The surface this binder covers is a patch of exposed aromatic and aliphatic side chains mixed with arginines, with a more polar loop alongside. It belongs to the target, a peptidase M15A C-terminal domain-containing protein. Every structure and every binding outcome described here comes from a structure prediction model, not from an experiment.

Target sequence: MYVPKHFKLTELVPKAIYQKYKIRGDAWLMRVLFDERLLRVIDTIRESFGPMVINDWAWNGKNQWRGFRSPQCGVGATLSQHRFGRAVDMIPREVHPDIIRDDILEDQMGCAYRDIGGLEMNISWLHIDVRGRDQNGKIMLFNFT

Starting binder sequence: MTREEYRRRLRELAREVEGGELDDETYIRVLALFREAGVADEASARARNRKGLVRTLRRLLEEEERR

The predicted pose of the binder on its target:
């Protein structure tokens, strides 16, 4: 099981799920909840572009739904890749998300981003997921504004 | 995990998901089963809500019972 170098489990899951299952160990919960491809690619992005903010509830923030989403999540989309541990929403601290999206799109056929299948465009955060790509092997682009 | 154990877990979880509100504990047990059985990618493509999750569990069970 791949373990992220740059992200703790508390950044990736809701508070209640972490607290309930932490006794089982972080490795078990990551293996159950996440697609390993997602975990690898967020480390790659962090290494290339600097710090990312996902969930911050562990240090007194309000955000707990930017990684894994369970049935208790009241937020919207019925087709959420987040519900299968295949998506993350990140706020880059050092660069605009468009810089990262542009790099991903420019290099989407390369090894670093091969597993990325979806991007949300024209938003102030970076959404990525590991869904299947389109019929031409290209990343699917979404506007949800 | 044995095929018999897999079928038993599929039946149990299908009943639990169908029979009540889908809570986090039941959902995580379903995800664990999908990961252990190697069907998580297929399941994520098909199971879009609670009803879809039940259909996915029942279909997997039917496939196992035909073997």
């Amino acid at each position: 099981m791949y373990v992220p170098k740059h992200f703790k489990l508390t950044e990736l899951v809701p508070k209640a799920i972490y607290q309930k299952y932490k006794i089982r160990g972080d490795a078990w919960l990551m293996r159950v909840l996440f697609d390993e491809r997602l975990l690898r690619v967020i480390d790659t992005i962090r290494e290339s572009f600097g710090p990312m903010v996902i969930n911050d509830w562990a240090w007194n923030g309000k955000n707990q739904w930017r990684g894994f989403r369970s049935p208790q999540c009241g937020v919207g989309a019925t087709l959420s890749q987040h519900r299968f541990g295949r998506a993350v929403d990140m706020i880059p601290r050092e660069v605009h998300p468009d810089i990262i999206r542009d790099d991903i799109l420019e290099d989407q056929m390369g090894c670093a981003y091969r597993d990325i299948g979806g991007l949300e465009m024209n938003i102030s955060w970076l959404h990525i997921d590991v869904r299947g790509r389109d019929q031409n092997g290209k990343i699917m682009l979404f506007n949800f504004t | 995990m044995t095929r018999e154990e897999y079928r038993r877990r599929l039946r149990e979880l299908a009943r639990e998901v169908e029979g009540g509100e889908l809570d986090d504990e039941t959902y995580i047990r379903v995800l664990a089963l999908f990961r252990e059985a190697g069907v998580a990618d297929e399941a994520s493509a098909r199971a879009r809500n609670r009803k879809g999750l039940v259909r996915t569990l029942r279909r997997l069970l039917e496939e196992e019972e035909r073997r």

The binder is a 67-residue minibinder that works mostly through its second and third helices. On helix 2, D24 bonds to the target's S70 and Q72, Y27 packs on F68 and P71, I28 sits against I17, Y21 and L33, L31 covers F68 and F84, and R35 reaches backbone groups of V32, L33 and F84. On helix 3, D41 pairs with the target's R37 and R86, while S44 lies on F84. Each design below changes the reference, meaning the best binder so far, and replaces it only if it is predicted to bind better.

The first design carries Y27R, L31M and R35S, all on helix 2. Its predicted effect on binding is unfavorable, and strongly so. In the reference, Y27 packs on the target's F68 and P71 and hydrogen-bonds to the backbone of R83, L31 packs on F68 and F84, and R35 bonds to the backbone of V32, L33 and F84. The model finds no placement it trusts for the variant, so no replacement contacts can be read. One likely contributor is charge, since Y27R puts a positive group near the target's R83. The substitutions came together, so the blame can't be divided, and the reference stays as it was.

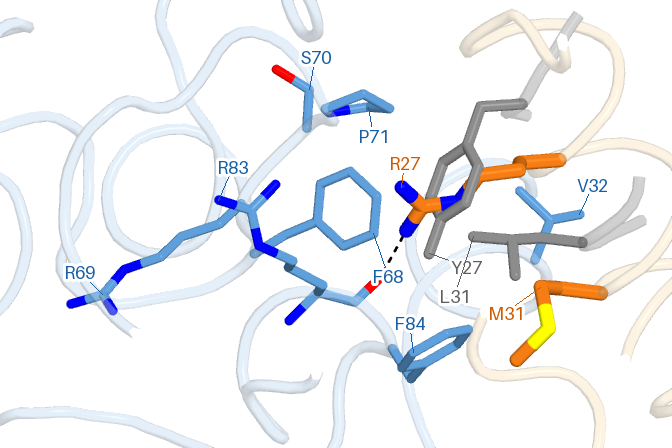
Close-up of Y27R and L31M, with the old side chains in gray, the new ones in orange and target residues including F68, P71, R83 and F84 in blue. Throughout, dashed lines are the polar contacts of just the one model drawn; the discussion ignores those that don't recur across predictions.

Next come L31M and R35K on helix 2, with R48E in the loop after helix 3. Binding-wise, this variant is predicted to be about unchanged. M31 still packs on the target's F84 but no longer on F68. K35 swaps the arginine's bonds to the backbone of V32, L33 and F84 for one to the backbone of F34. E48 gives up R48's packing on L79 for faint contact with T78 and S80. Lysine keeps the positive charge at position 35, which may help explain why the group is tolerated. The reference is kept.

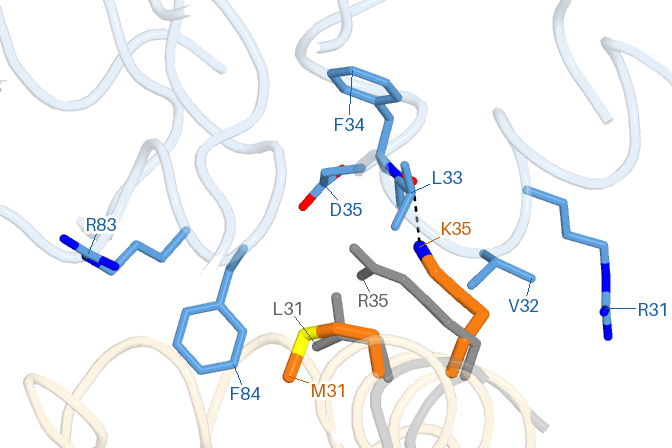
Close-up of R35K and L31M, near the target's V32, F34, F68, R83 and F84.

The next design pairs D24E, at the start of helix 2, with R48Q in the loop. The predicted call is much worse. In the reference, D24 hydrogen-bonds to the target's S70 and to the backbone of Q72, and it packs on I17 and Q72, while R48 packs on L79. The variant yields no reliable pose. Glutamate keeps the negative charge but is longer, so D24's close fit may be sensitive to length; R48Q could also contribute. Neither substitution is carried forward.

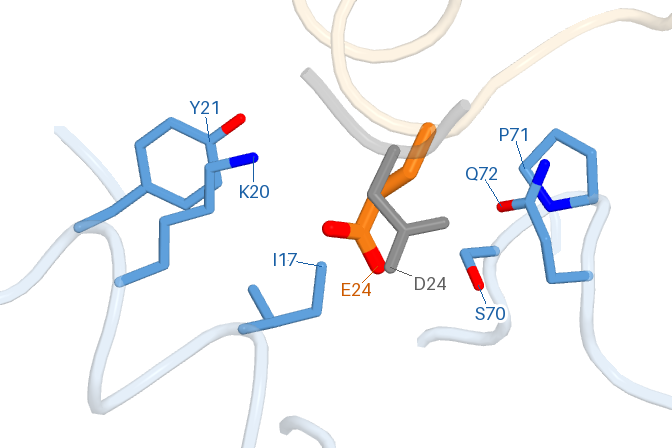
Close-up of D24E, with the target's I17, K20, S70 and Q72 among the residues drawn.

D41E is made alone, on helix 3. Following it, the binder is predicted to bind the target about as strongly as before. D41 forms salt bridges with the target's R37 and R86 despite sitting close to D35, which has the same charge. E41 keeps the R37 bridge and the awkward neighbor but loses R86. The retained negative charge probably accounts for the small effect. The reference still has D41.

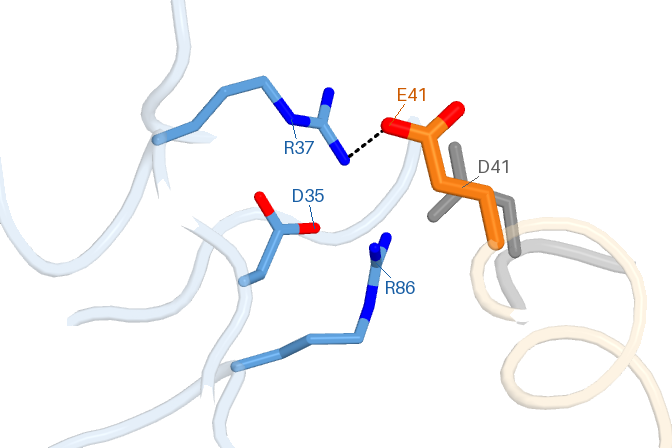
Close-up of D41E, facing the target's D35, R37 and R86.

A43G, also alone, changes a helix 3 residue that only grazes the target's F84. Once it is made, the binder is predicted to grip the target more loosely than the reference does. G43 has no lasting contact of its own, and there are losses elsewhere: R35's bond to the backbone of L33 and D41's salt bridge with R37. Glycine makes helices more flexible, so the likelier harm is to the support beneath those contacts than to A43's own slight touch. A43 is retained.

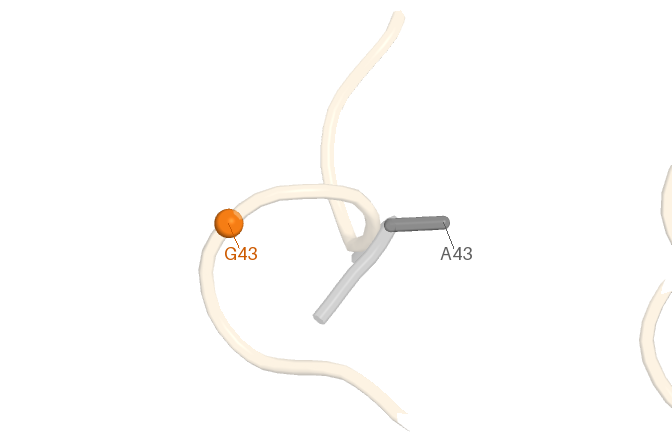
Close-up of A43G, with the old binder laid onto the new pose; no target residue is close enough to be drawn.

This design combines D41E on helix 3 with A47V in the following loop. Against the reference, it is predicted to win on affinity. E41 keeps its salt bridge with the target's R37 but not the one with R86. A47 made only slight contact with F84, whereas V47 packs on it, and the backbone of S44 gains a hydrogen bond to Q81. D41E alone made little difference on this same background, so the gain points to A47V, at least alongside E41. Valine's extra nonpolar bulk suits an aromatic neighbor. E41 and V47 both enter the reference.

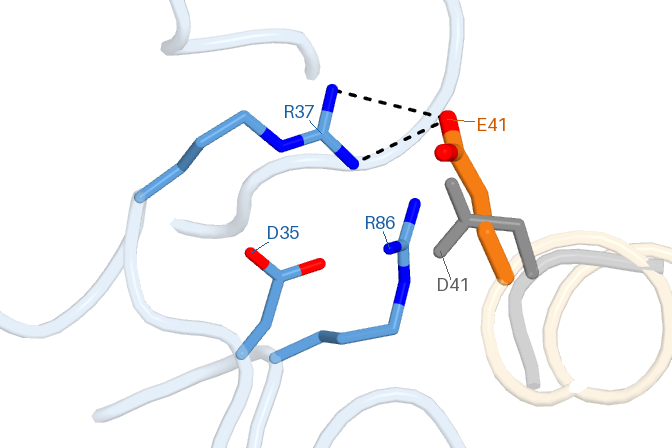
Close-up of D41E, with the target's D35, R37 and R86.

Y27F, A32W and R35M all fall on helix 2. Their combined effect on binding is predicted to be unfavorable, by a wide margin. F27 still packs on the target's F68, P71 and R83, and adds F84, but it loses the tyrosine's hydrogen bond to the backbone of R83. W32 spreads from V32 onto R24 and W28. M35 packs on R31 and V32 without R35's bonds to the backbone of V32 and F84. The whole pose shifts, and S44's backbone bond to Q81 disappears. Added packing apparently doesn't repay the lost polar contacts, though the substitutions can't be separated. The reference is unchanged.

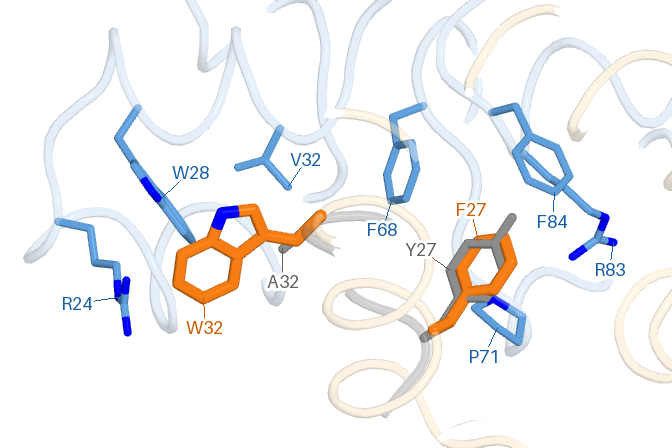
Close-up of Y27F and A32W, with target residues including R24, W28, V32, F68 and R83.

L31A is a single substitution in the middle of helix 2. Binding-wise, the variant is predicted to be severely impaired. L31 packs on the target's F68 and F84; with alanine there, the model no longer settles on a dependable pose. Since nothing else changed, the loss belongs to this position, and the likely reason is that alanine is too small to fill leucine's place. L31 stays.

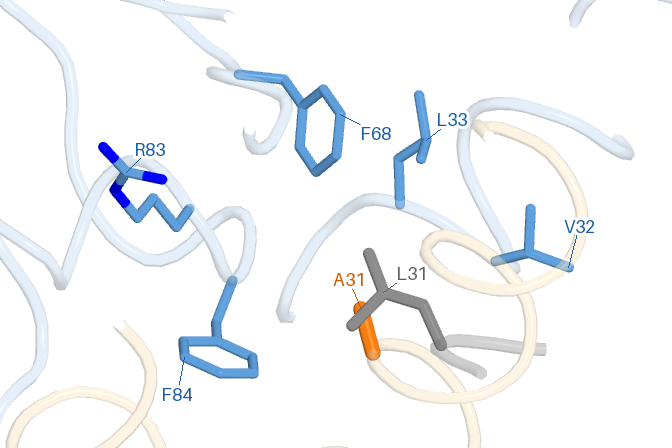
Close-up of L31A, near the target's V32, F68 and F84.

L22M in the loop before helix 2, F34W on helix 2 and S44A on helix 3 are tested together. The predicted call is much worse. M22 trades packing on the target's P71 for a backbone hydrogen bond to Q72. W34 only skims F84, where the binder's F34 had packed firmly. A44 still packs on F84 and R86 but loses the serine's hydrogen bond to R86 and its backbone bond to Q81. Weaker nonpolar packing at positions 22 and 34 may contribute, but no single substitution can be blamed. None is kept.

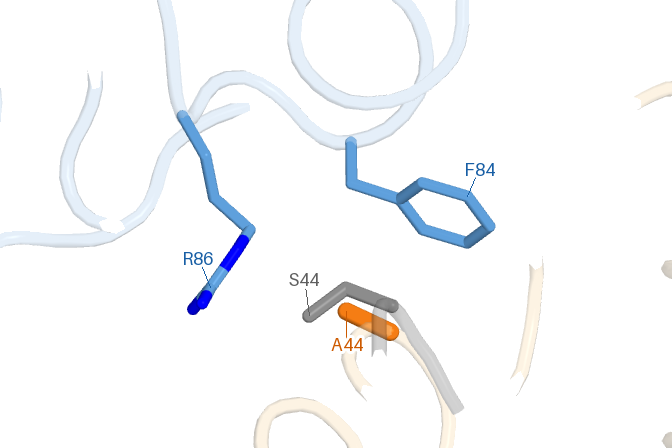
Close-up of S44A, beside the target's F84 and R86.

S44I changes the same helix 3 position by itself. Following it, the binder is predicted to bind the target more strongly. I44 packs on the target's F84 but gives up S44's packing on R86 and its hydrogen bonds to R86 and Q81. Elsewhere, R35 gains packing on the target's F34, E41 moves from bridging R37 to packing on D35, and E42 takes over the R37 bridge. Y27 loses contact with R83, and L31 with F84. The likeliest reason for the net gain is that isoleucine offers F84 a larger nonpolar surface. I44 joins the reference.

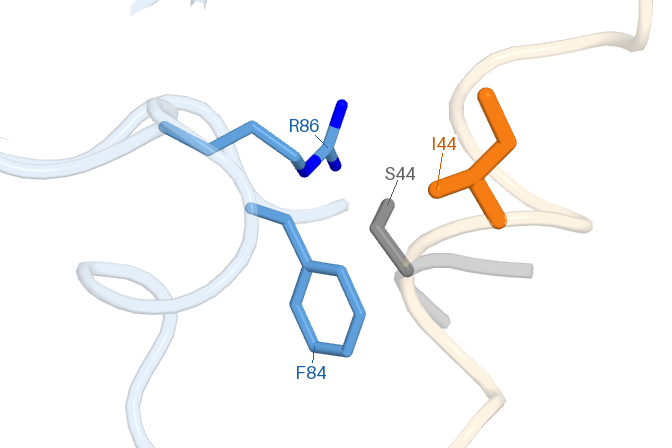
Close-up of S44I, beside the target's F84 and R86.

L31M and E36L on helix 2 are joined by E63R on helix 4. Once these are made, the binder is predicted to grip the target more loosely than the reference does. L31 packs on the target's F68, while M31 only brushes V32 and F84. E36 gives up its hydrogen bond to W28, and L36 packs on V32 instead. R35 gains a bond to the backbone of F34. Position 63 has no steady target contact before or after. The weakened packing at 31 is a plausible cause, but the grouping leaves that open. The reference is retained.

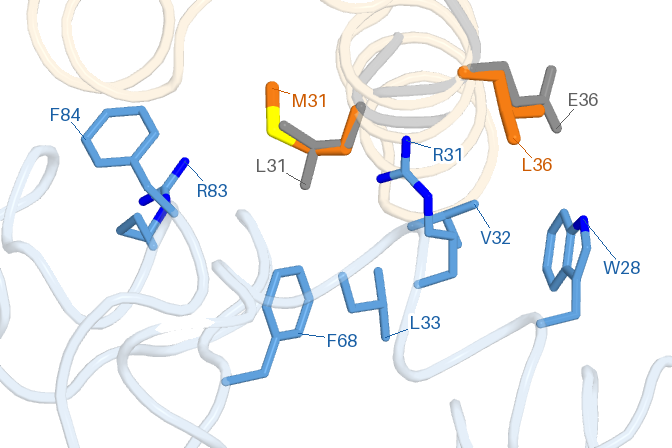
Close-up of L31M and E36L, near the target's W28, V32, F68 and F84.

E41D and I44H on helix 3 are combined with R48E in the loop. Against the reference, this variant is predicted to lose on affinity. D41 gains salt bridges with the target's R37 and R86 while remaining close to D35. H44 packs on F84 and R86, and E48 has only a light touch on T78 and L79 in place of R48's packing on L79. R35 exchanges bonds to the backbone of L33 and F84 for others to R31 and F34, and stops packing on F34. Histidine is more polar than isoleucine, which may suit F84 less well, but the substitutions aren't isolated. E41, I44 and R48 remain.

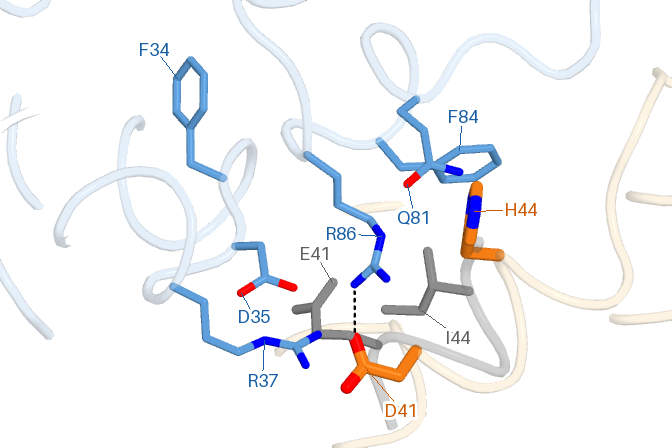
Close-up of E41D and I44H, with target residues including D35, R37, F84 and R86.

D24E and R35N on helix 2 are made with A45P on helix 3. The predicted effect on binding is strongly unfavorable. The reference relies on D24's bonds to the target's S70 and the backbone of Q72, on R35's bonds to the backbone of V32, L33 and F84, and on A45's packing against R86. No credible pose emerges for the variant. Proline commonly disrupts helices, so A45P is a reasonable suspect, but not the only one. All three are dropped.

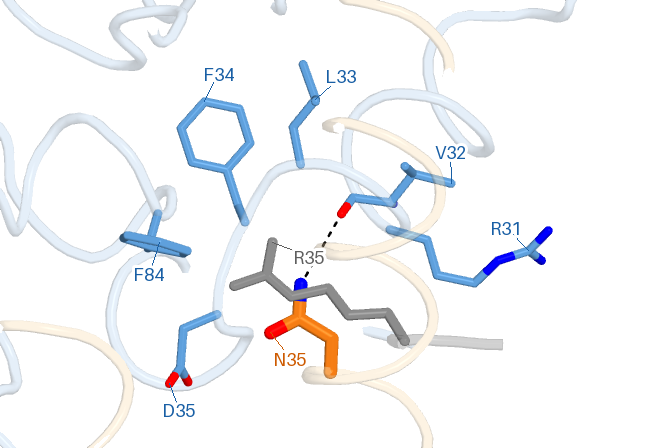
Close-up of R35N, near the target's V32, L33, F34 and F84.

Y6M on helix 1 is combined with L33A and E36L on helix 2. Binding-wise, the variant is predicted to be improved. Positions 6 and 33 of the binder have no steady target contact before or after. E36's hydrogen bond to the target's W28 is replaced by L36 packing on R31. In addition, L31 regains packing on F84, and E41 gains a salt bridge with R86. The contacts don't show which substitution is responsible, and those at 6 and 33 could act only indirectly. M6, A33 and L36 all enter the reference.

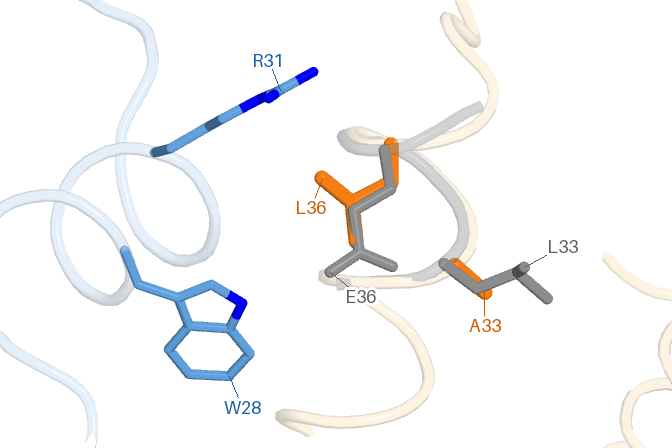
Close-up of E36L and L33A, with the target's W28 and R31.

I28V and L31T sit one helical turn apart on helix 2. The predicted call is much worse. I28 packs on the target's I17, Y21 and L33, and L31 on F68 and F84. The variant gives no pose worth interpreting. Both replacements are smaller, and threonine is also more polar, so poorer nonpolar packing is the probable cause; its split between the positions is unknown. I28 and L31 stay.

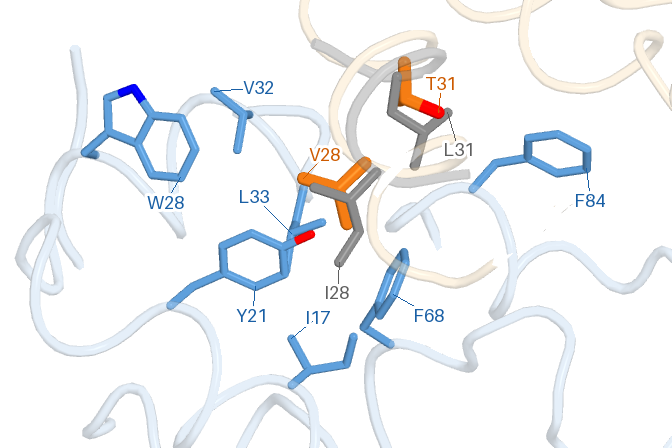
Close-up of I28V and L31T, near the target's I17, Y21, F68 and F84.

D24Y, Y27W and I28R change neighboring parts of helix 2. Following them, the binder is predicted to bind the target far more weakly. They replace D24's bonds to the target's S70 and Q72, Y27's packing on F68 and P71 with its bond to the backbone of R83, and I28's packing on I17, Y21 and L33. Again, the model offers no firm pose. I28R puts a charge where the reference has a nonpolar contact, a likely but unproven part of the problem. The reference is unchanged.

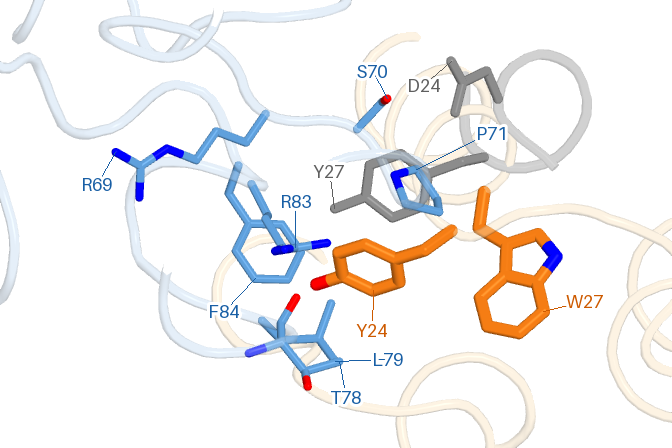
Close-up of D24Y and Y27W, with the variant laid onto the earlier design's pose and target residues including S70, P71 and R83.

The overall best is therefore the design carrying Y6M, L33A, E36L, D41E, S44I and A47V. It is predicted to bind far better than the starting binder, with a confidently modelled interface.

Final binder sequence: MTREEMRRRLRELAREVEGGELDDETYIRVLAAFRLAGVAEEAIARVRNRKGLVRTLRRLLEEEERR

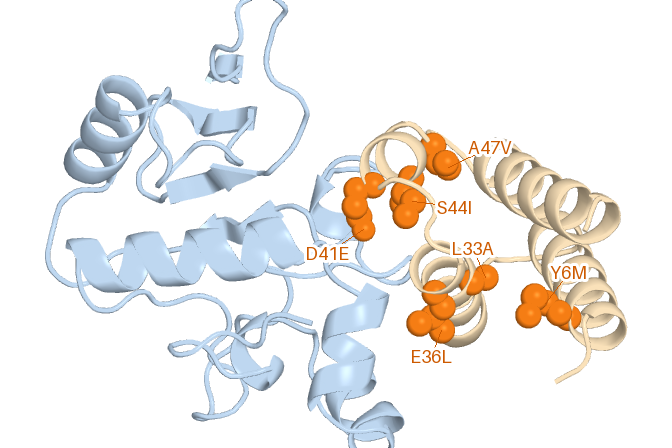
The whole final complex, with the target in pale blue, the binder in pale orange and the side chains that differ from the start as orange spheres.

The predictions favor a binder that keeps helix 2 largely intact where it meets this target. Position 31 needs a bulky nonpolar side chain for F68 and F84: alanine alone is very costly, while methionine has mixed results in groups. Aspartate at 24, tyrosine at 27 and isoleucine at 28 look worth keeping, though their replacements were tested only in groups. Position 35 seems to want a long, positively charged side chain; lysine appears in a tolerated group, while serine, methionine and asparagine appear only in poor ones.

On helix 3 and just beyond, F84 favors nonpolar bulk, with isoleucine at 44 and valine at 47. Position 41 accepts either acid with little change when tested alone, near R37 and R86. Avoid glycine at 43, and treat proline at 45 as a risk. Leucine at 36 appears in both a better and a worse group, so its value remains open, as do the separate effects at 22, 34 and 48.